# Design review: a three-helix minibinder against a DNA polymerase beta domain protein region

The target is a DNA polymerase beta domain protein region from Eubacteriales, and the binder is a 74-residue helical minibinder. All structures and outcomes here are computed, not measured, and no binding has been tested by experiment.

Target sequence: MLLTPEERKKYVTGWRRREEARREALEKRKLDALDKTKKAAGFLKEKYGVKVFLFGSLAWGGFWERSDIDLAVEGFSDTKNYFKVLGEVWDIVSPFNVDLVLLQDIDESFRKKIQADGIIL
Starting binder sequence: SEEELRILQRILAILSEEFKVVKHVLHQVKIFGSPEALRYIEDRGMTVEEAEEYFRELMKILIAISNRIIELLQ

Folding the sequences together gives this model.
């Protein structure tokens, strides 16, 4: 059984409104993540004197509702305090989760990818 | 106390090794599309999303332990 013209308009319009609202909410969330990322990078550079790269979905595409903020740092020497620093960064980017990577701790292929394709903050 | 400090340092060491493995495996799946890393996760009864949540829980625990150790060393 085919829908009437009025029923087709109702269902198509309703679907388009919901999809538009979802896309707008995701875009707002992405902008908030980028703002929080800038604050975290500023903190890391100021307090720890490191170079900061953004990687992962926020940098390379595919960012979605539950995406983490993925940050890598170059020049971090105070490695015994890694989890303290992770906690500080996580507090800054709340309510987003964060993956904080020390470039010296990862393999060469991953490090090269971040250095080549990451966004310097 | 000295006993609490020793216990926490041992737990930190154990969970830090687990954290490193999970982090590496997740990076291999999500960034490089490694089928071997995906199989590693699936062999342990998890989806990628579940492994990501596990990783986040490890981070929370490790942060808390680290902060407590810092307090005890003051």
């Amino acid at each position: 059984m085919l829908l009437t013209p009025e029923e087709r308009k109702k269902y198509v319009t309703g679907w388009r409104r919901r999809e538009e609202a979802r896309r707008e909410a995701l875009e707002k969330r992405k902008l908030d993540a980028l703002d929080k990322t800038k604050k975290a990078a500023g903190f890391l550079k100021e307090k720890y004197g490191v170079k900061v790269f953004l990687f992962g979905s926020l940098a390379w595409g595919g960012f979605w509702e539950r995406s983490d903020i993925d940050l890598a740092v170059e020049g971090f020497s105070d490695t015994k305090n890694y989890f303290k620093v992770l906690g500080e960064v996580w507090d800054i980017v709340s309510p987003f989760n964060v993956d904080l990577v020390l470039l010296q701790d990862i393999d060469e292929s991953f490090r090269k990818k971040i250095q080549a394709d990451g966004i310097i903050l | 106390s000295e006993e609490e400090l020793r216990i926490l340092q041992r737990i930190l060491a154990i969970l830090s090794e687990e954290f490193k493995v999970v982090k590496h495996v997740l990076h291999q799946v999500k960034i490089f599309g490694s089928p071997e890393a995906l199989r590693y996760i699936e062999d342990r009864g998890m989806t990628v999303e579940e492994a990501e949540e596990y990783f986040r829980e490890l981070m929370k625990i490790l942060i808390a332990i680290s902060n407590r150790i810092i307090e005890l060393l003051q």

The site on the target is a greasy patch with a charged rim. Target residues W60, Y82, F83, L86, W90 and F110 supply most of the nonpolar surface. Around them lie the acids D68, D99 and D107 and the bases R66, K84 and K113. The binder covers this site with helices 1 and 3. From helix 1, L12 and F19 lie against target F83, K23 reaches target D99, and I31 and F32 cover target F110 and K113. From helix 3, M59, K60 and I63 meet target W90, while E49 and R56 make charged contacts at the rim. Each candidate below is compared with the working design, meaning the best design so far.

**Candidate 1.** The first substitution is F32L on binder helix 1. F32 rests its ring against target F110 and K113. The candidate ranks far worse than the starting design, which stays the working design. With L32 the model no longer places the binder convincingly, so no contacts can be read. A likely reason is the loss of an aromatic ring that covers target F110.

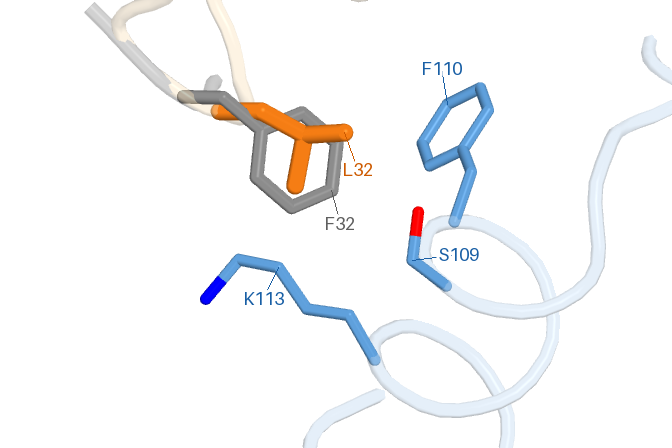
F32L on the binder, with target residues S109, F110 and K113; the old side chain is gray, the new one orange and the target blue. Throughout, dashed lines are the polar contacts of just the one model drawn; the text counts only contacts that most of the models share.

**Candidate 2.** On binder helix 3, E49Q replaces an acid that forms a salt bridge with target R66. It scores below the working design, which is kept. Q49 has no lasting contact with the target. The amide is similar in size but carries no charge, which probably costs the attraction to R66.

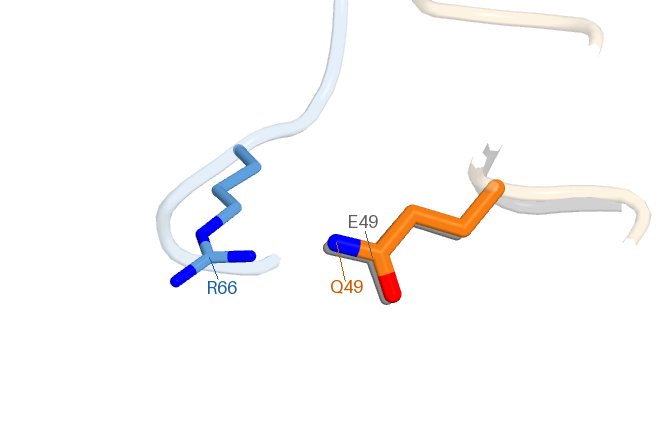
E49Q on the binder, with target residue R66.

**Candidate 3.** S66N enlarges a small polar residue on binder helix 3 that only grazes target F83 and K84. The result is level with the working design, and S66 stays. N66 does settle against target F83, but binder I70 loses its contact with target K84. The gain and the loss may offset each other.

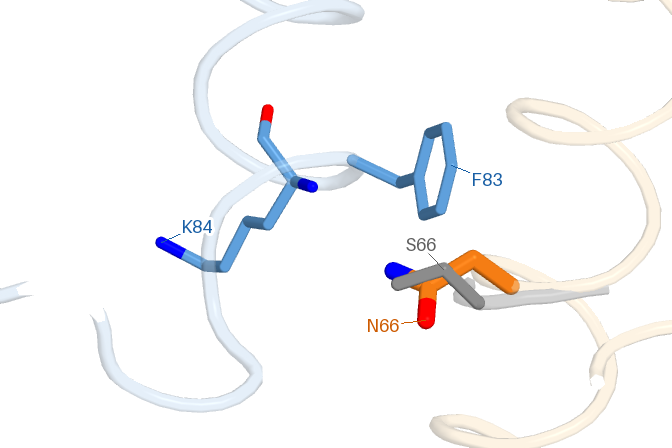
S66N on the binder, with target residues F83 and K84.

**Candidate 4.** F19Y adds a hydroxyl to a helix 1 ring that sits against target Y82 and F83. The score barely moves, so F19 remains in the working design. Y19 keeps both ring contacts and adds a hydrogen bond to target Y82, while binder M59 picks up target V98. The contacts alone do not explain why these additions bring no predicted benefit here.

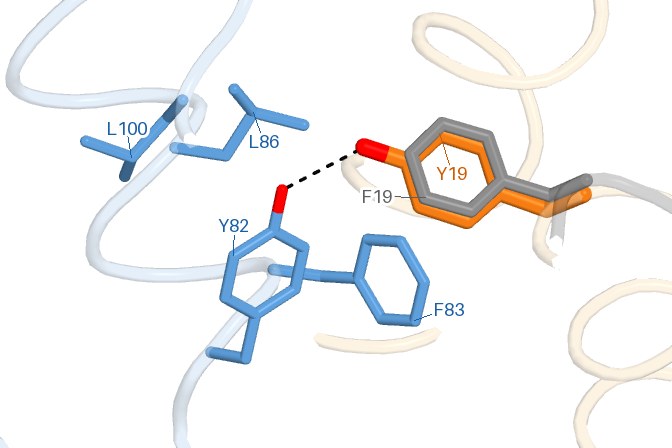
F19Y on the binder, with target residues Y82, F83, L86 and L100.

**Candidate 5.** E49R returns to the helix 3 acid paired with target R66, this time reversing its charge. The substitution is expected to reduce affinity, and E49 is retained. R49 now sits near target R66, and two positive charges side by side should repel.

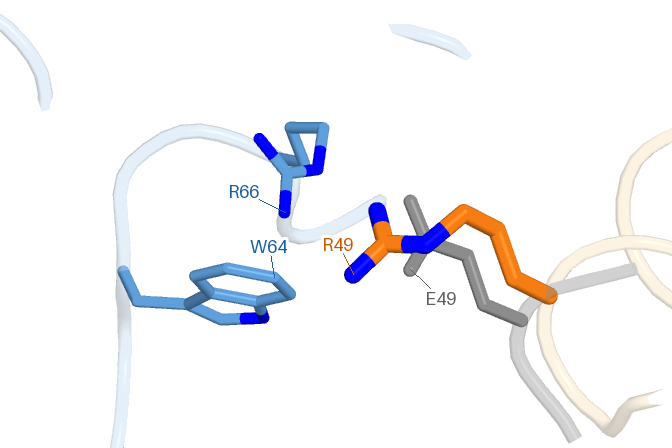
E49R on the binder, with target residues W64 and R66.

**Candidate 6.** Q28H changes a helix 1 residue that makes only marginal contact with target D107. By the score it is inferior to the working design, so Q28 stays. Yet H28 forms a hydrogen bond to target D107. The listed contacts therefore do not account for the drop; they show only that one added polar contact does not guarantee a better rank.

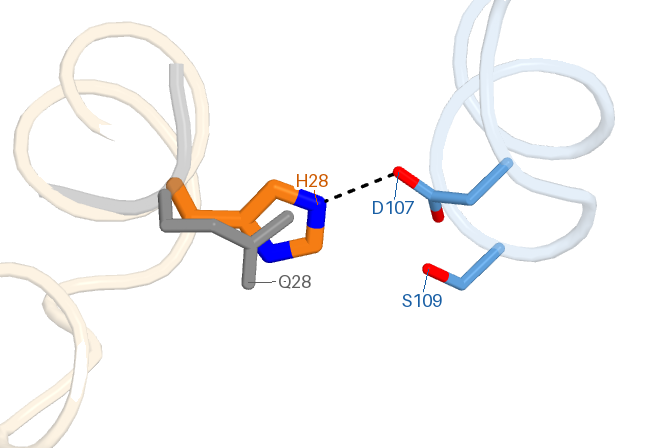
Q28H on the binder, with target residues D107 and S109.

**Candidate 7.** I70A trims a helix 3 side chain that lies along target K84. The candidate ranks worse, and I70 is kept. A70 has no stable contact with the target, probably because its side chain is too short to cover K84.

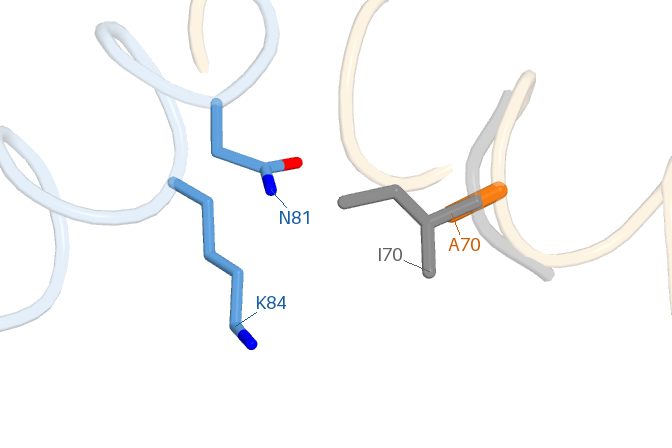
I70A on the binder, with target residues N81 and K84.

**Candidate 8.** I31V takes one carbon from a helix 1 residue that touches target W60, F110 and K113. It scores below the working design, and I31 stays. V31 still meets all three residues, so the contact list shows no loss. The smaller side chain may simply fill the space less well.

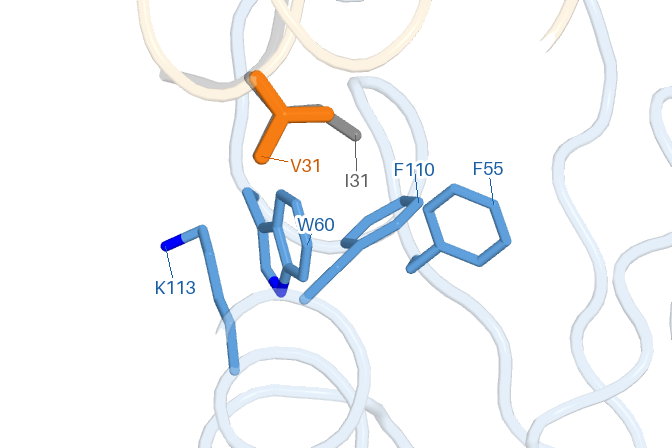
I31V on the binder, with target residues F55, W60, F110 and K113.

**Candidate 9.** K23Q swaps a charged helix 1 residue for a neutral one. K23 has a salt bridge with target D99, hydrogen bonds to target Y82 and the backbone of target L100, and a contact with target V101. The candidate ranks better and becomes the working design, carrying Q23 forward. Q23 keeps a hydrogen bond to D99 and the one to the L100 backbone, but loses the contacts with Y82 and V101. Elsewhere, binder S16 now meets target F83 and binder M59 meets target V98. One possible reason is that a neutral amide can satisfy these polar partners without the cost of burying a full charge.

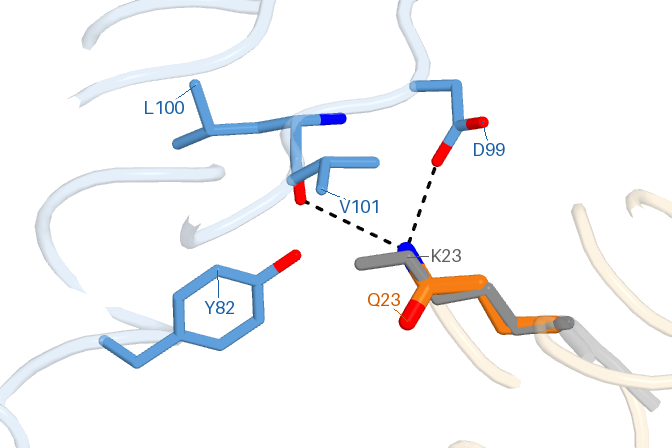
K23Q on the binder, with target residues Y82, D99, L100 and V101.

**Candidate 10.** With Q23 in place, R56N shortens a helix 3 residue that forms a salt bridge with target D68 and lies against target N97. It is expected to reduce affinity, so R56 is retained. N56 still touches N97, but the salt bridge is gone. Binder Q23 also loses its hydrogen bond to the L100 backbone and M59 its contact with V98, while binder F55 gains target D99. Loss of the positive charge near D68 is a plausible cause.

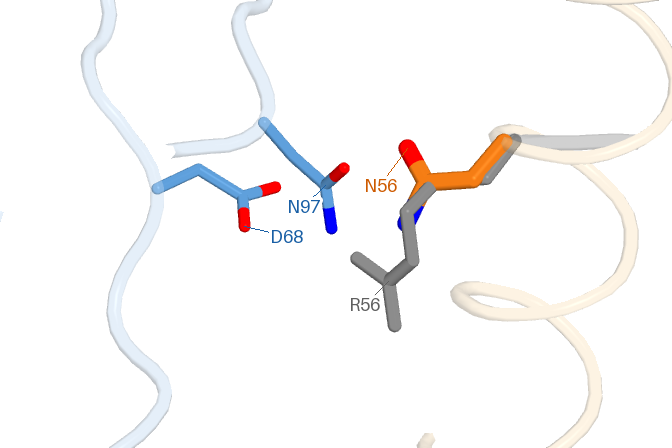
R56N on the binder, with target residues D68 and N97.

**Candidate 11.** L62F puts an aromatic ring in place of a helix 3 leucine that sits against target F83. The candidate ranks far worse, and L62 stays. F62 still contacts F83, but binder S16 no longer does. The bulkier ring may crowd this part of the interface.

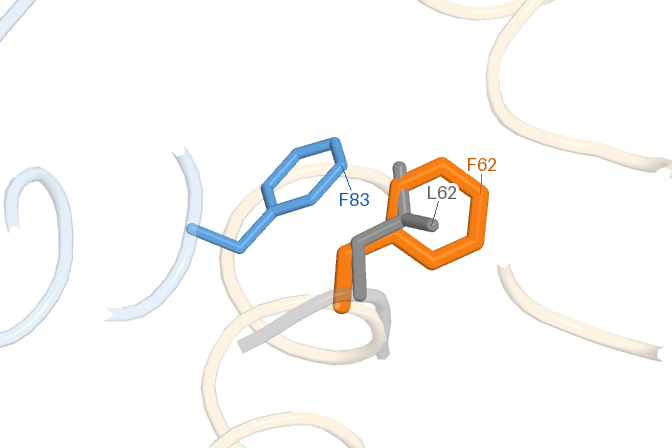
L62F on the binder, with target residue F83.

**Candidate 12.** F55N replaces a helix 3 ring that comes only loosely near target D99. Its score is essentially unchanged, and binder F55 is kept. N55 makes no firm contact of its own. Binder H27 gains target D99 and I63 gains target F83, while Q23 loses its hydrogen bond to the L100 backbone. Since F55 contributed little contact to begin with, a small effect is unsurprising.

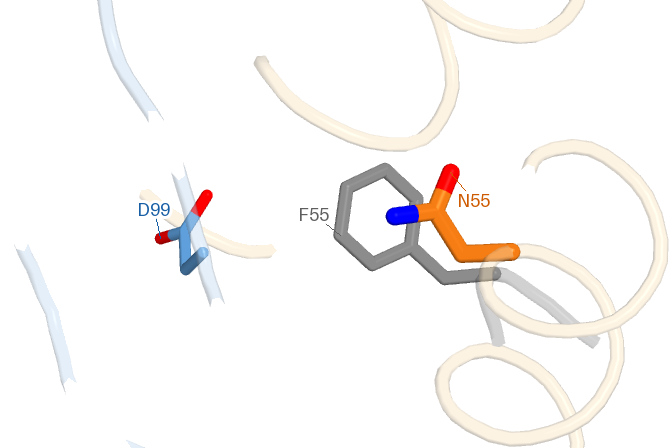
F55N on the binder, with target residue D99.

**Candidate 13.** F19Y is tried again, now alongside Q23. As before, F19 lies against target Y82 and F83. This time the substitution is superior by the score, and the working design now carries both Y19 and Q23. Y19 forms a hydrogen bond to target Y82, keeps its two ring contacts and adds target L86. The same change was neutral beside K23, so its predicted value seems to depend on its surroundings, though the contacts do not prove how.

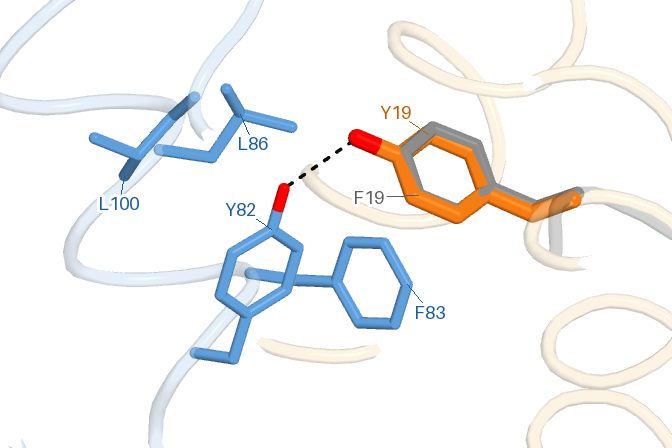
F19Y on the binder, with target residues Y82, F83, L86 and L100.

**Candidate 14.** L12F enlarges a helix 1 leucine that rests on target F83. It ranks worse than the working design, and L12 remains. F12 holds the contact with F83, but binder S16 loses its own. As the contact at this position survives, the extra bulk is the likelier problem.

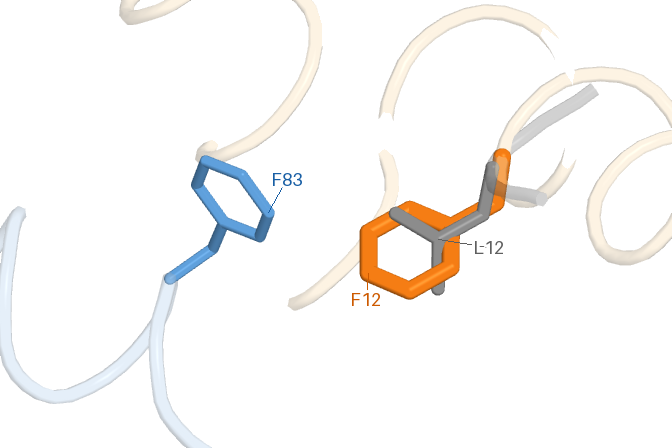
L12F on the binder, with target residue F83.

**Candidate 15.** S34D places an acid in a binder loop where S34 has no stable contact with the target. The two designs score about equally, and S34 stays. D34 has no target contact either, which fits a position away from the interface.

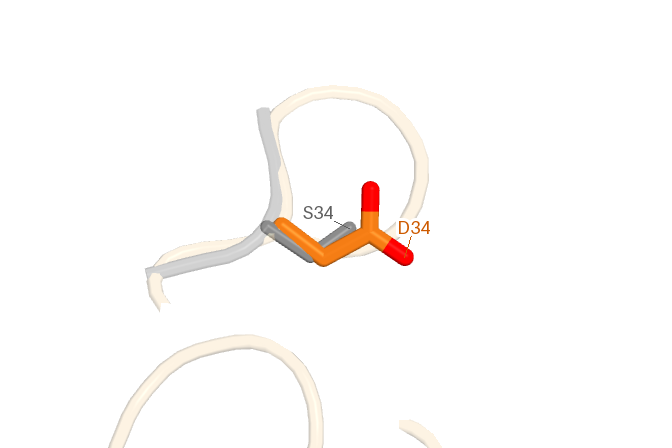
S34D on the binder, with no target residue close enough to be drawn.

**Candidate 16.** R56K exchanges one positively charged helix 3 residue for another. In the current model R56 lies against target N97, and its salt bridge with target D68 is no longer listed. The candidate scores below the working design, so R56 is kept. K56 still touches N97. Keeping the charge is evidently not enough for the predictions, and the larger, flatter end of arginine may suit this spot better.

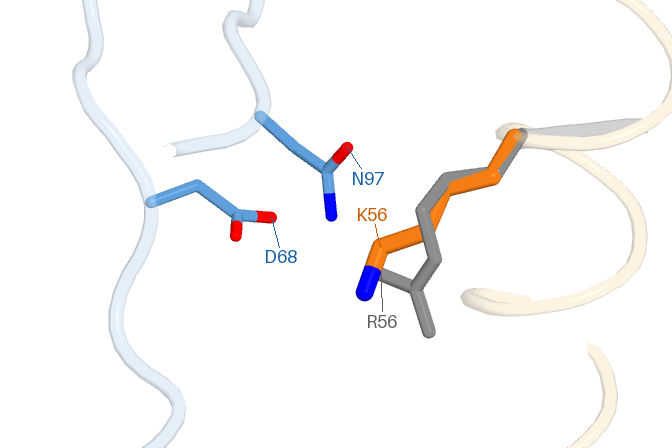
R56K on the binder, with target residues D68 and N97.

**Candidate 17.** R39Q removes a charge from binder helix 2, where R39 has no stable target contact. The ranking is practically the same, and R39 stays. Q39 also makes no contact, as expected for a residue away from the target.

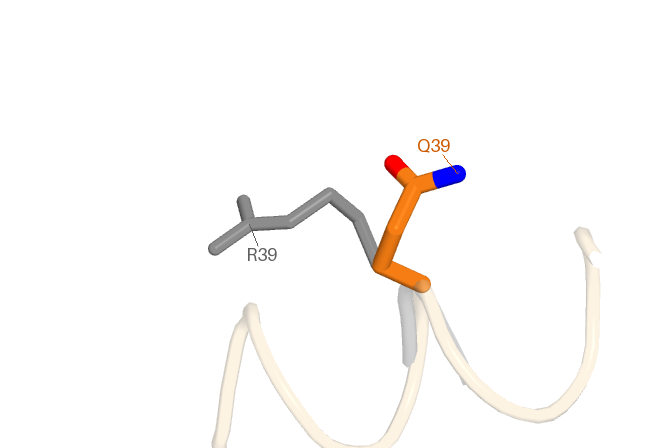
R39Q on the binder, with no target residue close enough to be drawn.

**Candidate 18.** Y19I replaces the helix 1 tyrosine that hydrogen-bonds to target Y82 and also touches F83 and L86. It ranks far worse, leaving Y19 in the working design. With I19 the model gives no trustworthy placement of the binder. Both F19 and Y19 kept a modeled interface, so the aromatic ring is probably what this position needs most.

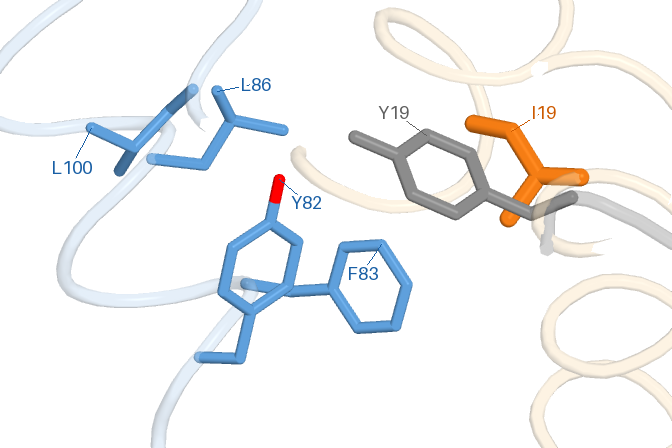
Y19I on the binder, with target residues Y82, F83, L86 and L100.

The best design overall is the starting binder with F19Y plus K23Q. It ranks far better than the starting design, and its predicted interface is confident.

Best binder sequence: SEEELRILQRILAILSEEYKVVQHVLHQVKIFGSPEALRYIEDRGMTVEEAEEYFRELMKILIAISNRIIELLQ

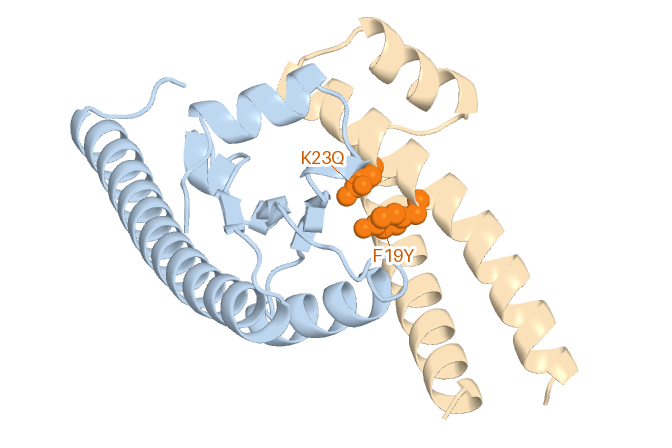
The whole complex, with the target in pale blue, the binder in pale orange and the side chains that differ from the start as orange spheres.

**What this target wants from a binder**

The predictions favor a mostly nonpolar face from binder helices 1 and 3, fitted closely to the target's aromatic patch. Position 19 wants an aromatic ring; tyrosine helps once Q23 is present, while isoleucine does badly. Position 32 favors phenylalanine over leucine against target F110. Positions 12 and 62 favor leucine, since phenylalanine ranks worse at both although contact with target F83 survives. Isoleucine is preferred to valine at 31 and to alanine at 70.

Polar positions need the right group as well as the right charge. At 23, neutral glutamine outranks lysine beside target D99. At 56, arginine outranks both asparagine and lysine near target D68 and N97. At 49, glutamate outranks glutamine and arginine near target R66, though its salt bridge is not listed in the best design's interface, so its role there is less certain.

What to avoid is extra bulk against target F83, positive charge facing R66, and trimming side chains that cover the patch. New contacts are not proof of improvement: histidine at 28 gained a hydrogen bond and still ranked worse. Positions 34 and 39, away from the target, tolerated the single change tried at each, as did 55 and 66 at the interface's edge.